# Nanobody variants against dihydroorotase

The target is dihydroorotase from Flavobacteriales.

Target sequence: MKKLCLLLLLATSFTFANNSNPQNTPQIGDVLVINAPSNNAYKHVDFPKLNTIVKRGGIATYKGVIGKHVVVKKVNTQNDGSTEVVLESKNKDKFFRFLKTVKADYHKSLESGEISKI

Starting nanobody, numbered sequentially rather than by an antibody scheme: QVQLVESGGGLVQAGGSLRLSCAASGFTFEIYQQGWYRQAPGKQRELVAAITNDGTTYYADFVEGRFTISRGNAKNTVYLQMNSLSVEDTAVYYCATTLKEPGGIYTIYWGQGTQVTVSS

Here is the predicted structure of the unmutated complex.
Amino acid sequence: MKKLCLLLLLATSFTFANNSNPQNTPQIGDVLVINAPSNNAYKHVDFPKLNTIVKRGGIATYKGVIGKHVVVKKVNTQNDGSTEVVLESKNKDKFFRFLKTVKADYHKSLESGEISKI
Amino acid sequence: QVQLVESGGGLVQAGGSLRLSCAASGFTFEIYQQGWYRQAPGKQRELVAAITNDGTTYYADFVEGRFTISRGNAKNTVYLQMNSLSVEDTAVYYCATTLKEPGGIYTIYWGQGTQVTVSS
Repeated sequence: MKKLCLLLLLATSFTFANNSNPQNTPQIGDVLVINAPSNNAYKHVDFPKLNTIVKRGGIATYKGVIGKHVVVKKVNTQNDGSTEVVLESKNKDKFFRFLKTVKADYHKSLESGEISKI
Repeated sequence: QVQLVESGGGLVQAGGSLRLSCAASGFTFEIYQQGWYRQAPGKQRELVAAITNDGTTYYADFVEGRFTISRGNAKNTVYLQMNSLSVEDTAVYYCATTLKEPGGIYTIYWGQGTQVTVSS
């Protein structure tokens, strides 16, 4: 009876160790890189559409954000369990000369290649 | 496995030209975007130019039409032709590629860099 209880404790400890490693979770201060979008449109990084950029006095191109280093400023868990990140340019410049931050679906942006880890 | 080896850097006078090359190996070169970044002392690493697998190019604003990125898929090589160089272009230049890792996310890979020094 007592030896059987010790074996159950070892199995429980193994399970807890697997759950304690959240390597897929972004942290505030993490640095990421914005990549060129597929088909000239971002699906998972919530940059404005090009016509909106022009209406706000910006230049109608995504060229100014490609290759930019961005920093995670906030991490939000959405109701569907997805992870939203709020991103700011590492050099503090505004995207398209007006937008200080952009939201992104963290995992989908990484899986699609719209952003990459360093 | 992944290797990016830059060459073609050096010392050049202002107004001069250099051609940088980056030999790539250990991945399927033709399906991924390639780029050049630079870093001057005390500054953040910044994009200079990028080229997609379909040949679409992007340039930082400071390039001002002076540089041209190109790719030779048969040679697994990305190039940066740099003309009308000024002292402000002095930096270490890094070749970069963005690859999809096993597990389905994209990660950026860097070469070791090549020094470009522009003297007045």

Every structure and binding outcome here is predicted, and nothing has been measured.

Mutant 1. Q: The binder's Gly103, in the CDR3 loop, makes no consistent contact with the target. Will the target be bound less tightly after Gly103→Ser? A: No, it is predicted to be bound more tightly, and this mutant becomes the current lead. Serine makes no consistent contact either. Elsewhere, binder Gln44 now meets target Asn91 and binder Trp110 meets target His69, while binder Lys100 loses a hydrogen bond to the backbone of target Glu111. Serine is less flexible than glycine, so it may help by steadying the loop.

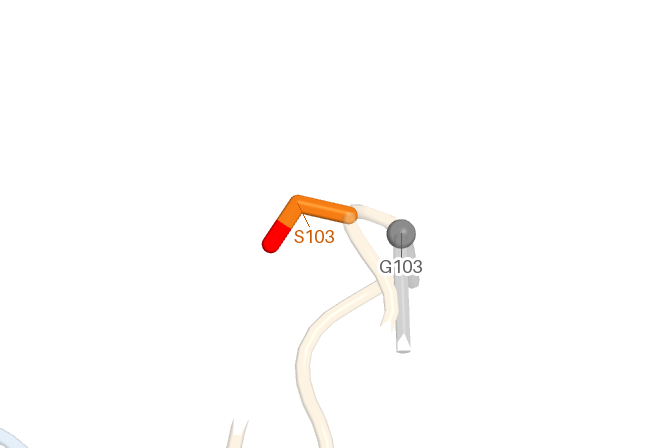
Gly103→Ser, with the old residue gray and the new one orange; target residues, blue in close-ups, are too distant to appear here. The close-ups each come from a single predicted structure, whose polar contacts are dashed; the description keeps to bonds found in a majority of the models.

Mutant 2. Q: Binder Gln34, in CDR1, has no regular target partner. Ile108, in CDR3, rests against target Val33 and Ile118 and shares a backbone hydrogen bond with target Lys117. Is the Gln34→Glu, Ile108→Arg mutant worth pursuing for binding? A: No, predicted binding is far worse, and no reliable bound arrangement emerges. A charge probably suits those hydrophobic neighbors poorly, though either edit could be responsible.

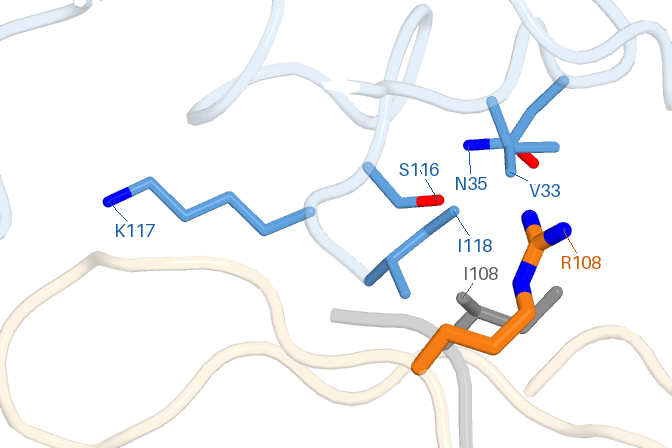
Ile108→Arg, laid onto the current lead's pose, with target Val33, Lys117 and Ile118.

Mutant 3. Q: Binder Tyr58, in CDR2, lies against target Ala36 and Ile66, while Lys100, in CDR3, only grazes target Glu111. True or false: Tyr58→Val with Lys100→Arg strengthens binding. A: False; computed binding gets much weaker, and the binder cannot be placed with confidence. Valine may be too short to cover the same surface as the ring, but this pair cannot separate that effect from arginine's.

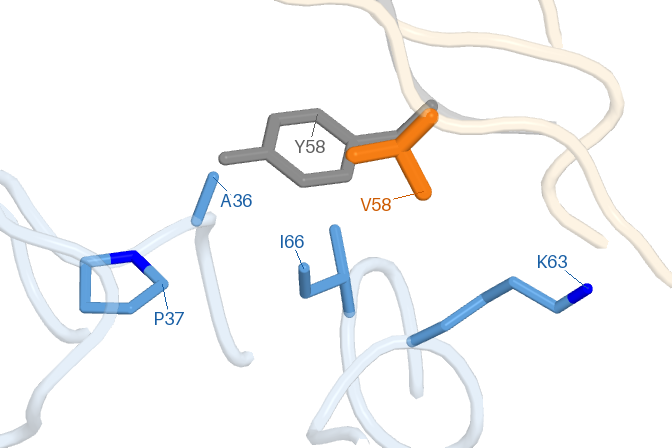
Tyr58→Val, with target Ala36, Pro37, Lys63 and Ile66.

Mutant 4. Q: In the binder's CDR3, Gly104 brushes target Leu110 and Glu111, and Ile108 contacts target Val33, Lys117 and Ile118. Can I order Gly104→His with Ile108→Asp without worrying about losing binding? A: No, binding is expected to drop sharply, and no convincing complex forms. As in mutant 2, a charge beside nonpolar side chains is a plausible cause, but again a second edit clouds the reading.

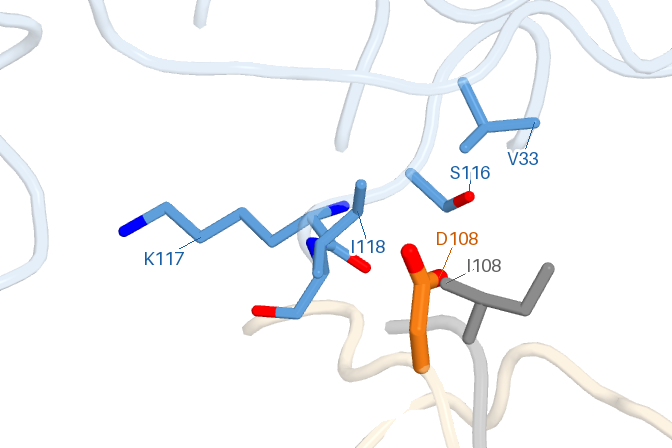
Ile108→Asp, laid onto the current lead's pose, with target Val33, Ser116, Lys117 and Ile118.

Mutant 5. Q: Binder Ile105, in CDR3, nestles against target Leu110 and Lys117. Would Ile105→Trp strengthen the binder's grip? A: No, it greatly weakens the predicted grip, leaving the binder's position uncertain. Both side chains are hydrophobic, so the likely trouble is shape: tryptophan's broad, rigid rings may not fit where a compact, branched side chain does.

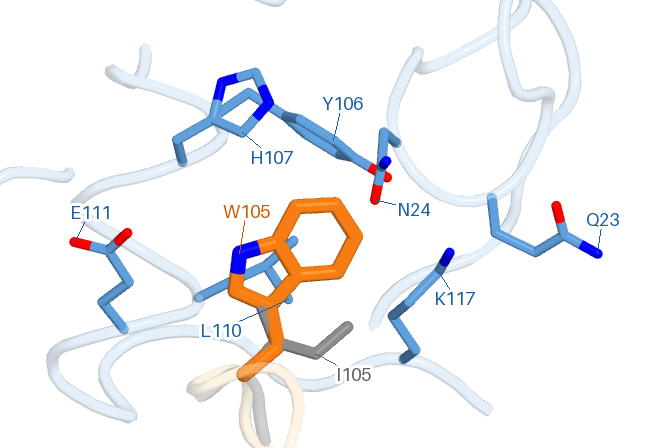
Ile105→Trp, with nearby target residues including Leu110, Glu111 and Lys117.

Mutant 6. Q: Binder Lys100 makes only glancing contact with target Glu111. Will the target be bound less tightly after Lys100→Asn? A: Yes, far less tightly according to the prediction, which finds no dependable way for the two to meet. Such a light contact does not explain so large a loss. Lysine may instead help support the shape of CDR3.

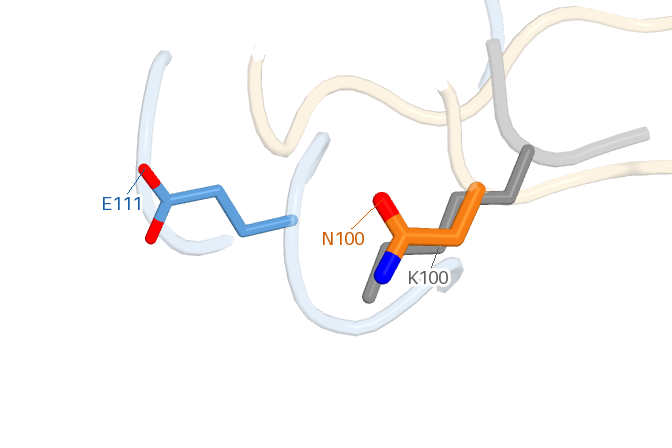
Lys100→Asn, with target Glu111.

Mutant 7. Q: Binder Tyr106, in CDR3, forms backbone-to-backbone hydrogen bonds with target Leu110 and Lys117 and lies along target Glu111, Ser112, Gly113 and Ser116. Binder Lys100 skims that same Glu111. Is the Lys100→Tyr, Tyr106→Ser mutant worth pursuing? A: No, it is modelled as binding far worse, with no trustworthy placement on the target. Serine probably leaves the ring's space unfilled, although mutant 6 shows that replacing Lys100 can be costly by itself.

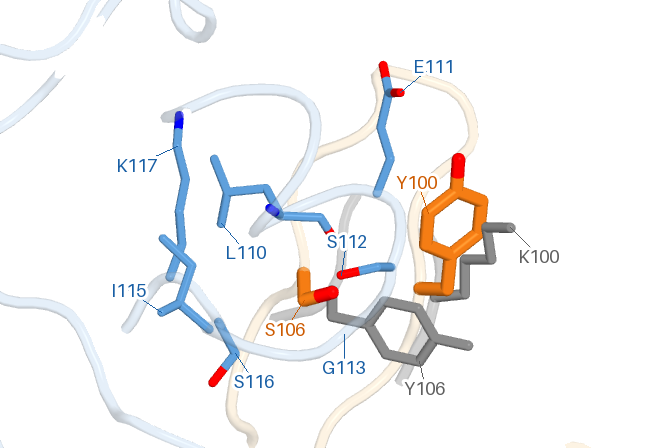
Lys100→Tyr and Tyr106→Ser, laid onto the current lead's pose, with target Leu110, Glu111, Ser116 and Lys117.

Mutant 8. Q: Binder Tyr106 bridges the backbones of target Leu110 and Lys117, and binder Ile108 leans on target Val33 and Ile118. True or false: Tyr106→Phe with Ile108→Phe strengthens binding. A: True, predicted binding improves greatly, and both edits join Ser103 in the current lead. Phe106 keeps all of tyrosine's contacts, so the hydroxyl appears dispensable. Phe108 keeps isoleucine's, including the backbone bond to target Lys117, and also reaches target His69, which binder Trp110 gives up. Binder Thr98 gains a contact with target Asn35 and a hydrogen bond to target Ser116. A larger nonpolar side chain at 108 may fill its patch better, but neither edit can take the credit alone.

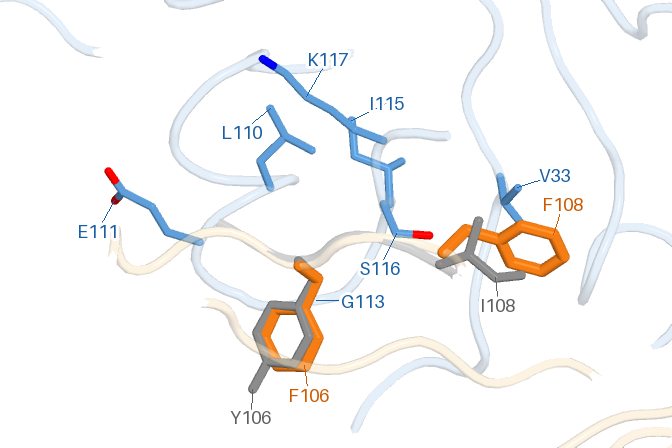
Tyr106→Phe and Ile108→Phe, with target Val33, Leu110, Glu111, Ser116 and Lys117.

Mutant 9. Q: In the current lead, binder Tyr58 touches target Ala36, Lys63 and Ile66. Can I order Tyr58→Trp without risking binding? A: No, the prediction is a steep drop. Tryptophan keeps the contact with Lys63 but loses Ala36 and Ile66. Being aromatic does not seem to be enough here, perhaps because the larger ring system cannot settle against those nonpolar residues.

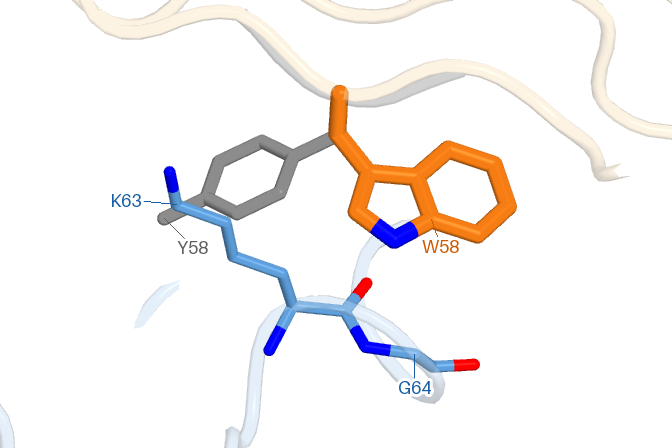
Tyr58→Trp, with the current lead laid onto the mutant's pose beside target Lys63 and Gly64.

Mutant 10. Q: Binder Phe108 sits against target Val33, His69 and Ile118, with its backbone bonded to target Lys117. Would Phe108→Tyr tighten the binder's hold? A: No, the modelled hold is far weaker, and the binder sits differently on the target. Tyr108 now contacts target Gln23, Asn24, Pro26, Gln27 and Asp30, with a backbone bond to Gln23 and hydrogen bonds to Asp30 and Lys117. The added hydroxyl may be unwelcome in the original, largely nonpolar patch, and new hydrogen bonds elsewhere need not mean a better interface.

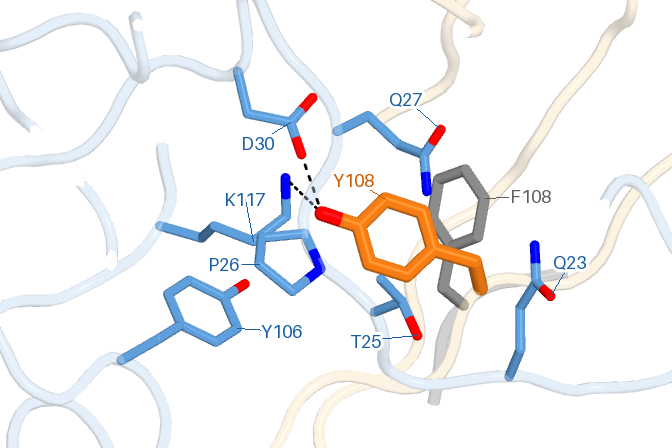
Phe108→Tyr, with the current lead laid onto the mutant's pose beside target Gln23, Pro26, Gln27, Asp30 and Lys117.

Mutant 11. Q: Binder Ile105 presses against target Leu110 and Lys117, while binder Phe106 bonds to their backbones and covers part of the stretch between them. Will the target be held less tightly after Ile105→Glu and Phe106→Thr? A: Yes, predicted binding falls a long way, and no clear pose remains. Swapping adjacent hydrophobic side chains for a charged one and a small polar one probably removes useful packing, though each edit's share is unknown.

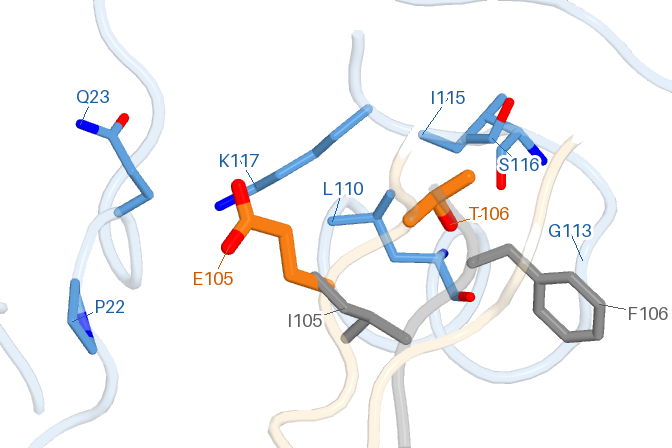
Ile105→Glu and Phe106→Thr, laid onto the current lead's pose, with target Leu110, Gly113, Ser116 and Lys117.

Mutant 12. Q: Binder Tyr59, in CDR2, just reaches target Lys63. Thr98, in CDR3, touches target Asn35 and hydrogen-bonds to target Ser116. Is the Tyr59→Asp, Thr98→His mutant worth following up? A: No, its computed binding is much worse, and the complex is poorly defined. Histidine may be too bulky to reproduce threonine's hydrogen bond, but the new charge at 59 could also matter.

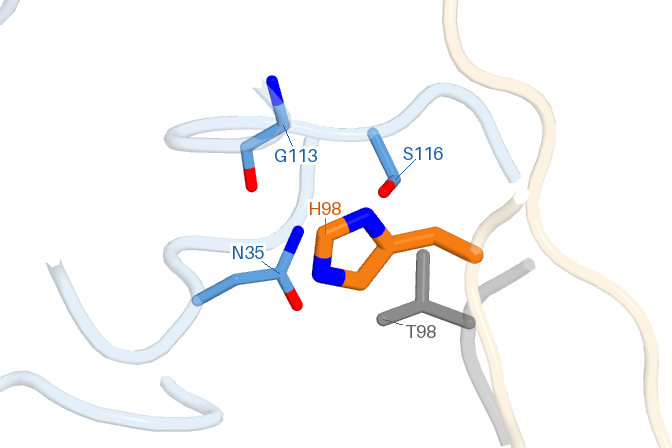
Thr98→His, with target Asn35, Gly113 and Ser116.

Mutant 13. Q: Binder Tyr59 has only a faint contact with target Lys63. True or false: Tyr59→Gly strengthens binding. A: False; predicted binding is essentially unchanged, and the current lead keeps tyrosine. Glycine retains the faint contact, so the ring seems to add little. This points toward Thr98→His as the problem in mutant 12, although aspartate at 59 need not behave like glycine.

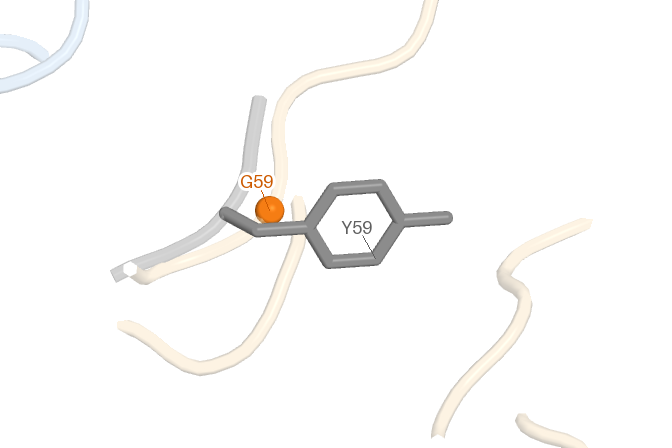
Tyr59→Gly, with no target residue close enough to draw.

Mutant 14. Q: Binder Lys100 grazes target Glu111, and binder Phe106 lies along target Glu111, Ser112, Gly113 and Ser116. Can I order Lys100→Asn with Phe106→Leu and count on keeping binding? A: No, a large loss is expected, and the binder finds no reliable position. Lys100→Asn did as much alone on an earlier lead, so this pair says little about leucine.

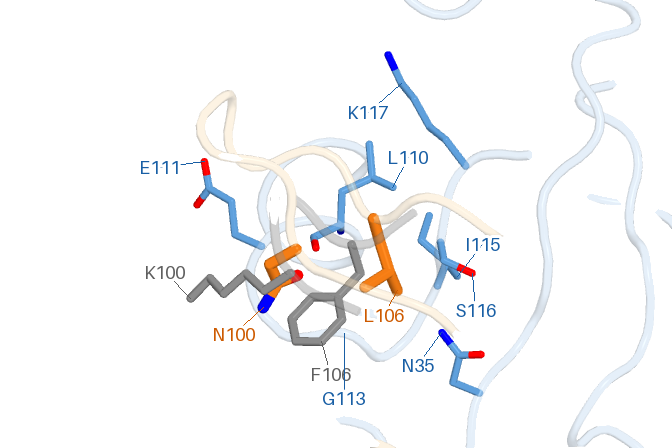
Lys100→Asn and Phe106→Leu, laid onto the current lead's pose, with target Leu110, Glu111, Ser116 and Lys117.

Mutant 15. Q: Binder Gly104 makes marginal contact with target Leu110 and Glu111. Would Gly104→Met strengthen the grip? A: No, the predicted grip is much weaker. Methionine makes the same marginal contacts, and binder Leu47 even gains one with target Ile66, so the contacts do not account for the loss. Glycine may allow a backbone turn that other residues find difficult.

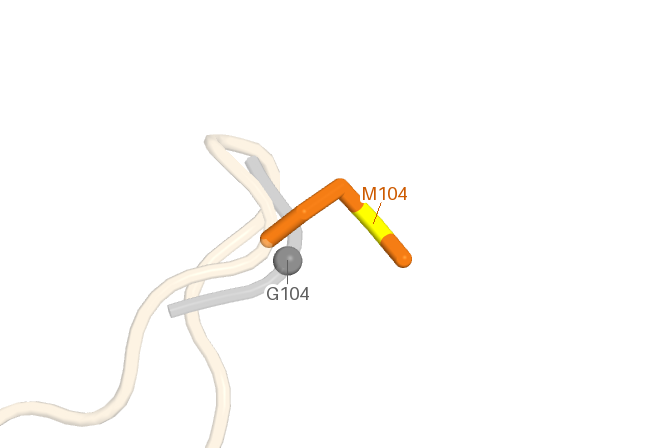
Gly104→Met, with no target residue near enough to show.

Mutant 16. Q: Binder Tyr59 brushes target Lys63, and binder Phe106 fits against the target segment from Leu110 to Lys117. Will the target be bound less tightly after Tyr59→Gly and Phe106→Leu? A: Yes, far less tightly in the prediction, which yields no credible complex. Since Tyr59→Gly alone changes little, leucine is the likely cause. It is hydrophobic too, so this site appears to need the flat face of a ring.

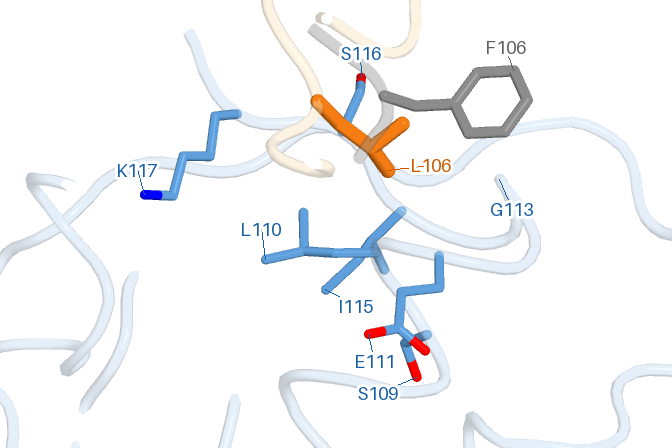
Phe106→Leu, laid onto the current lead's pose, with target Leu110, Glu111, Gly113, Ser116 and Lys117.

Mutant 17. Q: Binder Tyr58 spans target Ala36, Lys63 and Ile66. Is Tyr58→Val on its own worth pursuing? A: No, it is predicted to bind worse. Valine keeps Lys63 and Ile66 but loses Ala36, and binder Asp61 loses its salt bridge to target Lys63. With tryptophan apparently too large and valine too small, tyrosine seems well sized for this surface. The loss is milder than in mutant 3, suggesting that Lys100→Arg contributes there, although the two start from different leads.

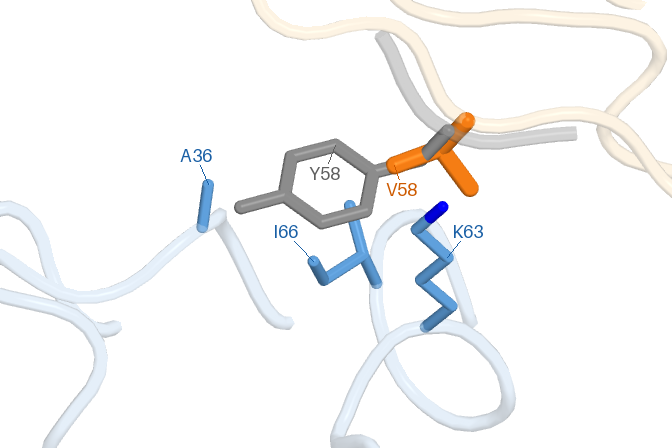
Tyr58→Val, with target Ala36, Lys63 and Ile66.

The best design overall is mutant 8, which carries Gly103→Ser, Tyr106→Phe and Ile108→Phe. It is predicted to bind far better than the starting nanobody, with moderate confidence in the modelled interface.

Final sequence: QVQLVESGGGLVQAGGSLRLSCAASGFTFEIYQQGWYRQAPGKQRELVAAITNDGTTYYADFVEGRFTISRGNAKNTVYLQMNSLSVEDTAVYYCATTLKEPSGIFTFYWGQGTQVTVSS

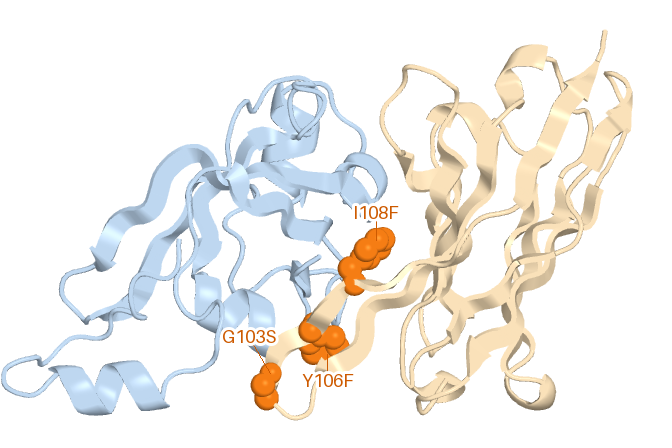
The final complex, with the target pale blue, the binder pale orange and the side chains that differ from the start as orange spheres.

For this target, the predictions favor a CDR3 that hydrogen-bonds to the backbones of target Leu110 and Lys117 and surrounds those bonds with well-fitted nonpolar side chains. On the binder, that means a compact isoleucine at 105, an aromatic ring at 106, and phenylalanine at 108 against target Val33, His69 and Ile118. Phenylalanine at both 106 and 108 is the best combination tried. They also favor keeping the rest of the loop as it is in the final design: Thr98 for its hydrogen bond to target Ser116, and Lys100, Ser103 and Gly104 despite their scant contact.

Outside CDR3, the predictions favor binder Tyr58 across target Ala36, Lys63 and Ile66, while its neighbor Tyr59 can lose its ring with little effect. Binder Gln33, Tyr37, Gln44, Leu47, Asp61 and Trp110 complete the modelled interface, though no mutant tests them. The edits to avoid are tryptophan at 58 or 105, valine at 58, asparagine at 100, methionine at 104 and tyrosine at 108. On the less direct evidence of paired edits, the predictions also argue against a charge at 105 or 108, histidine at 98 and losing the ring at 106.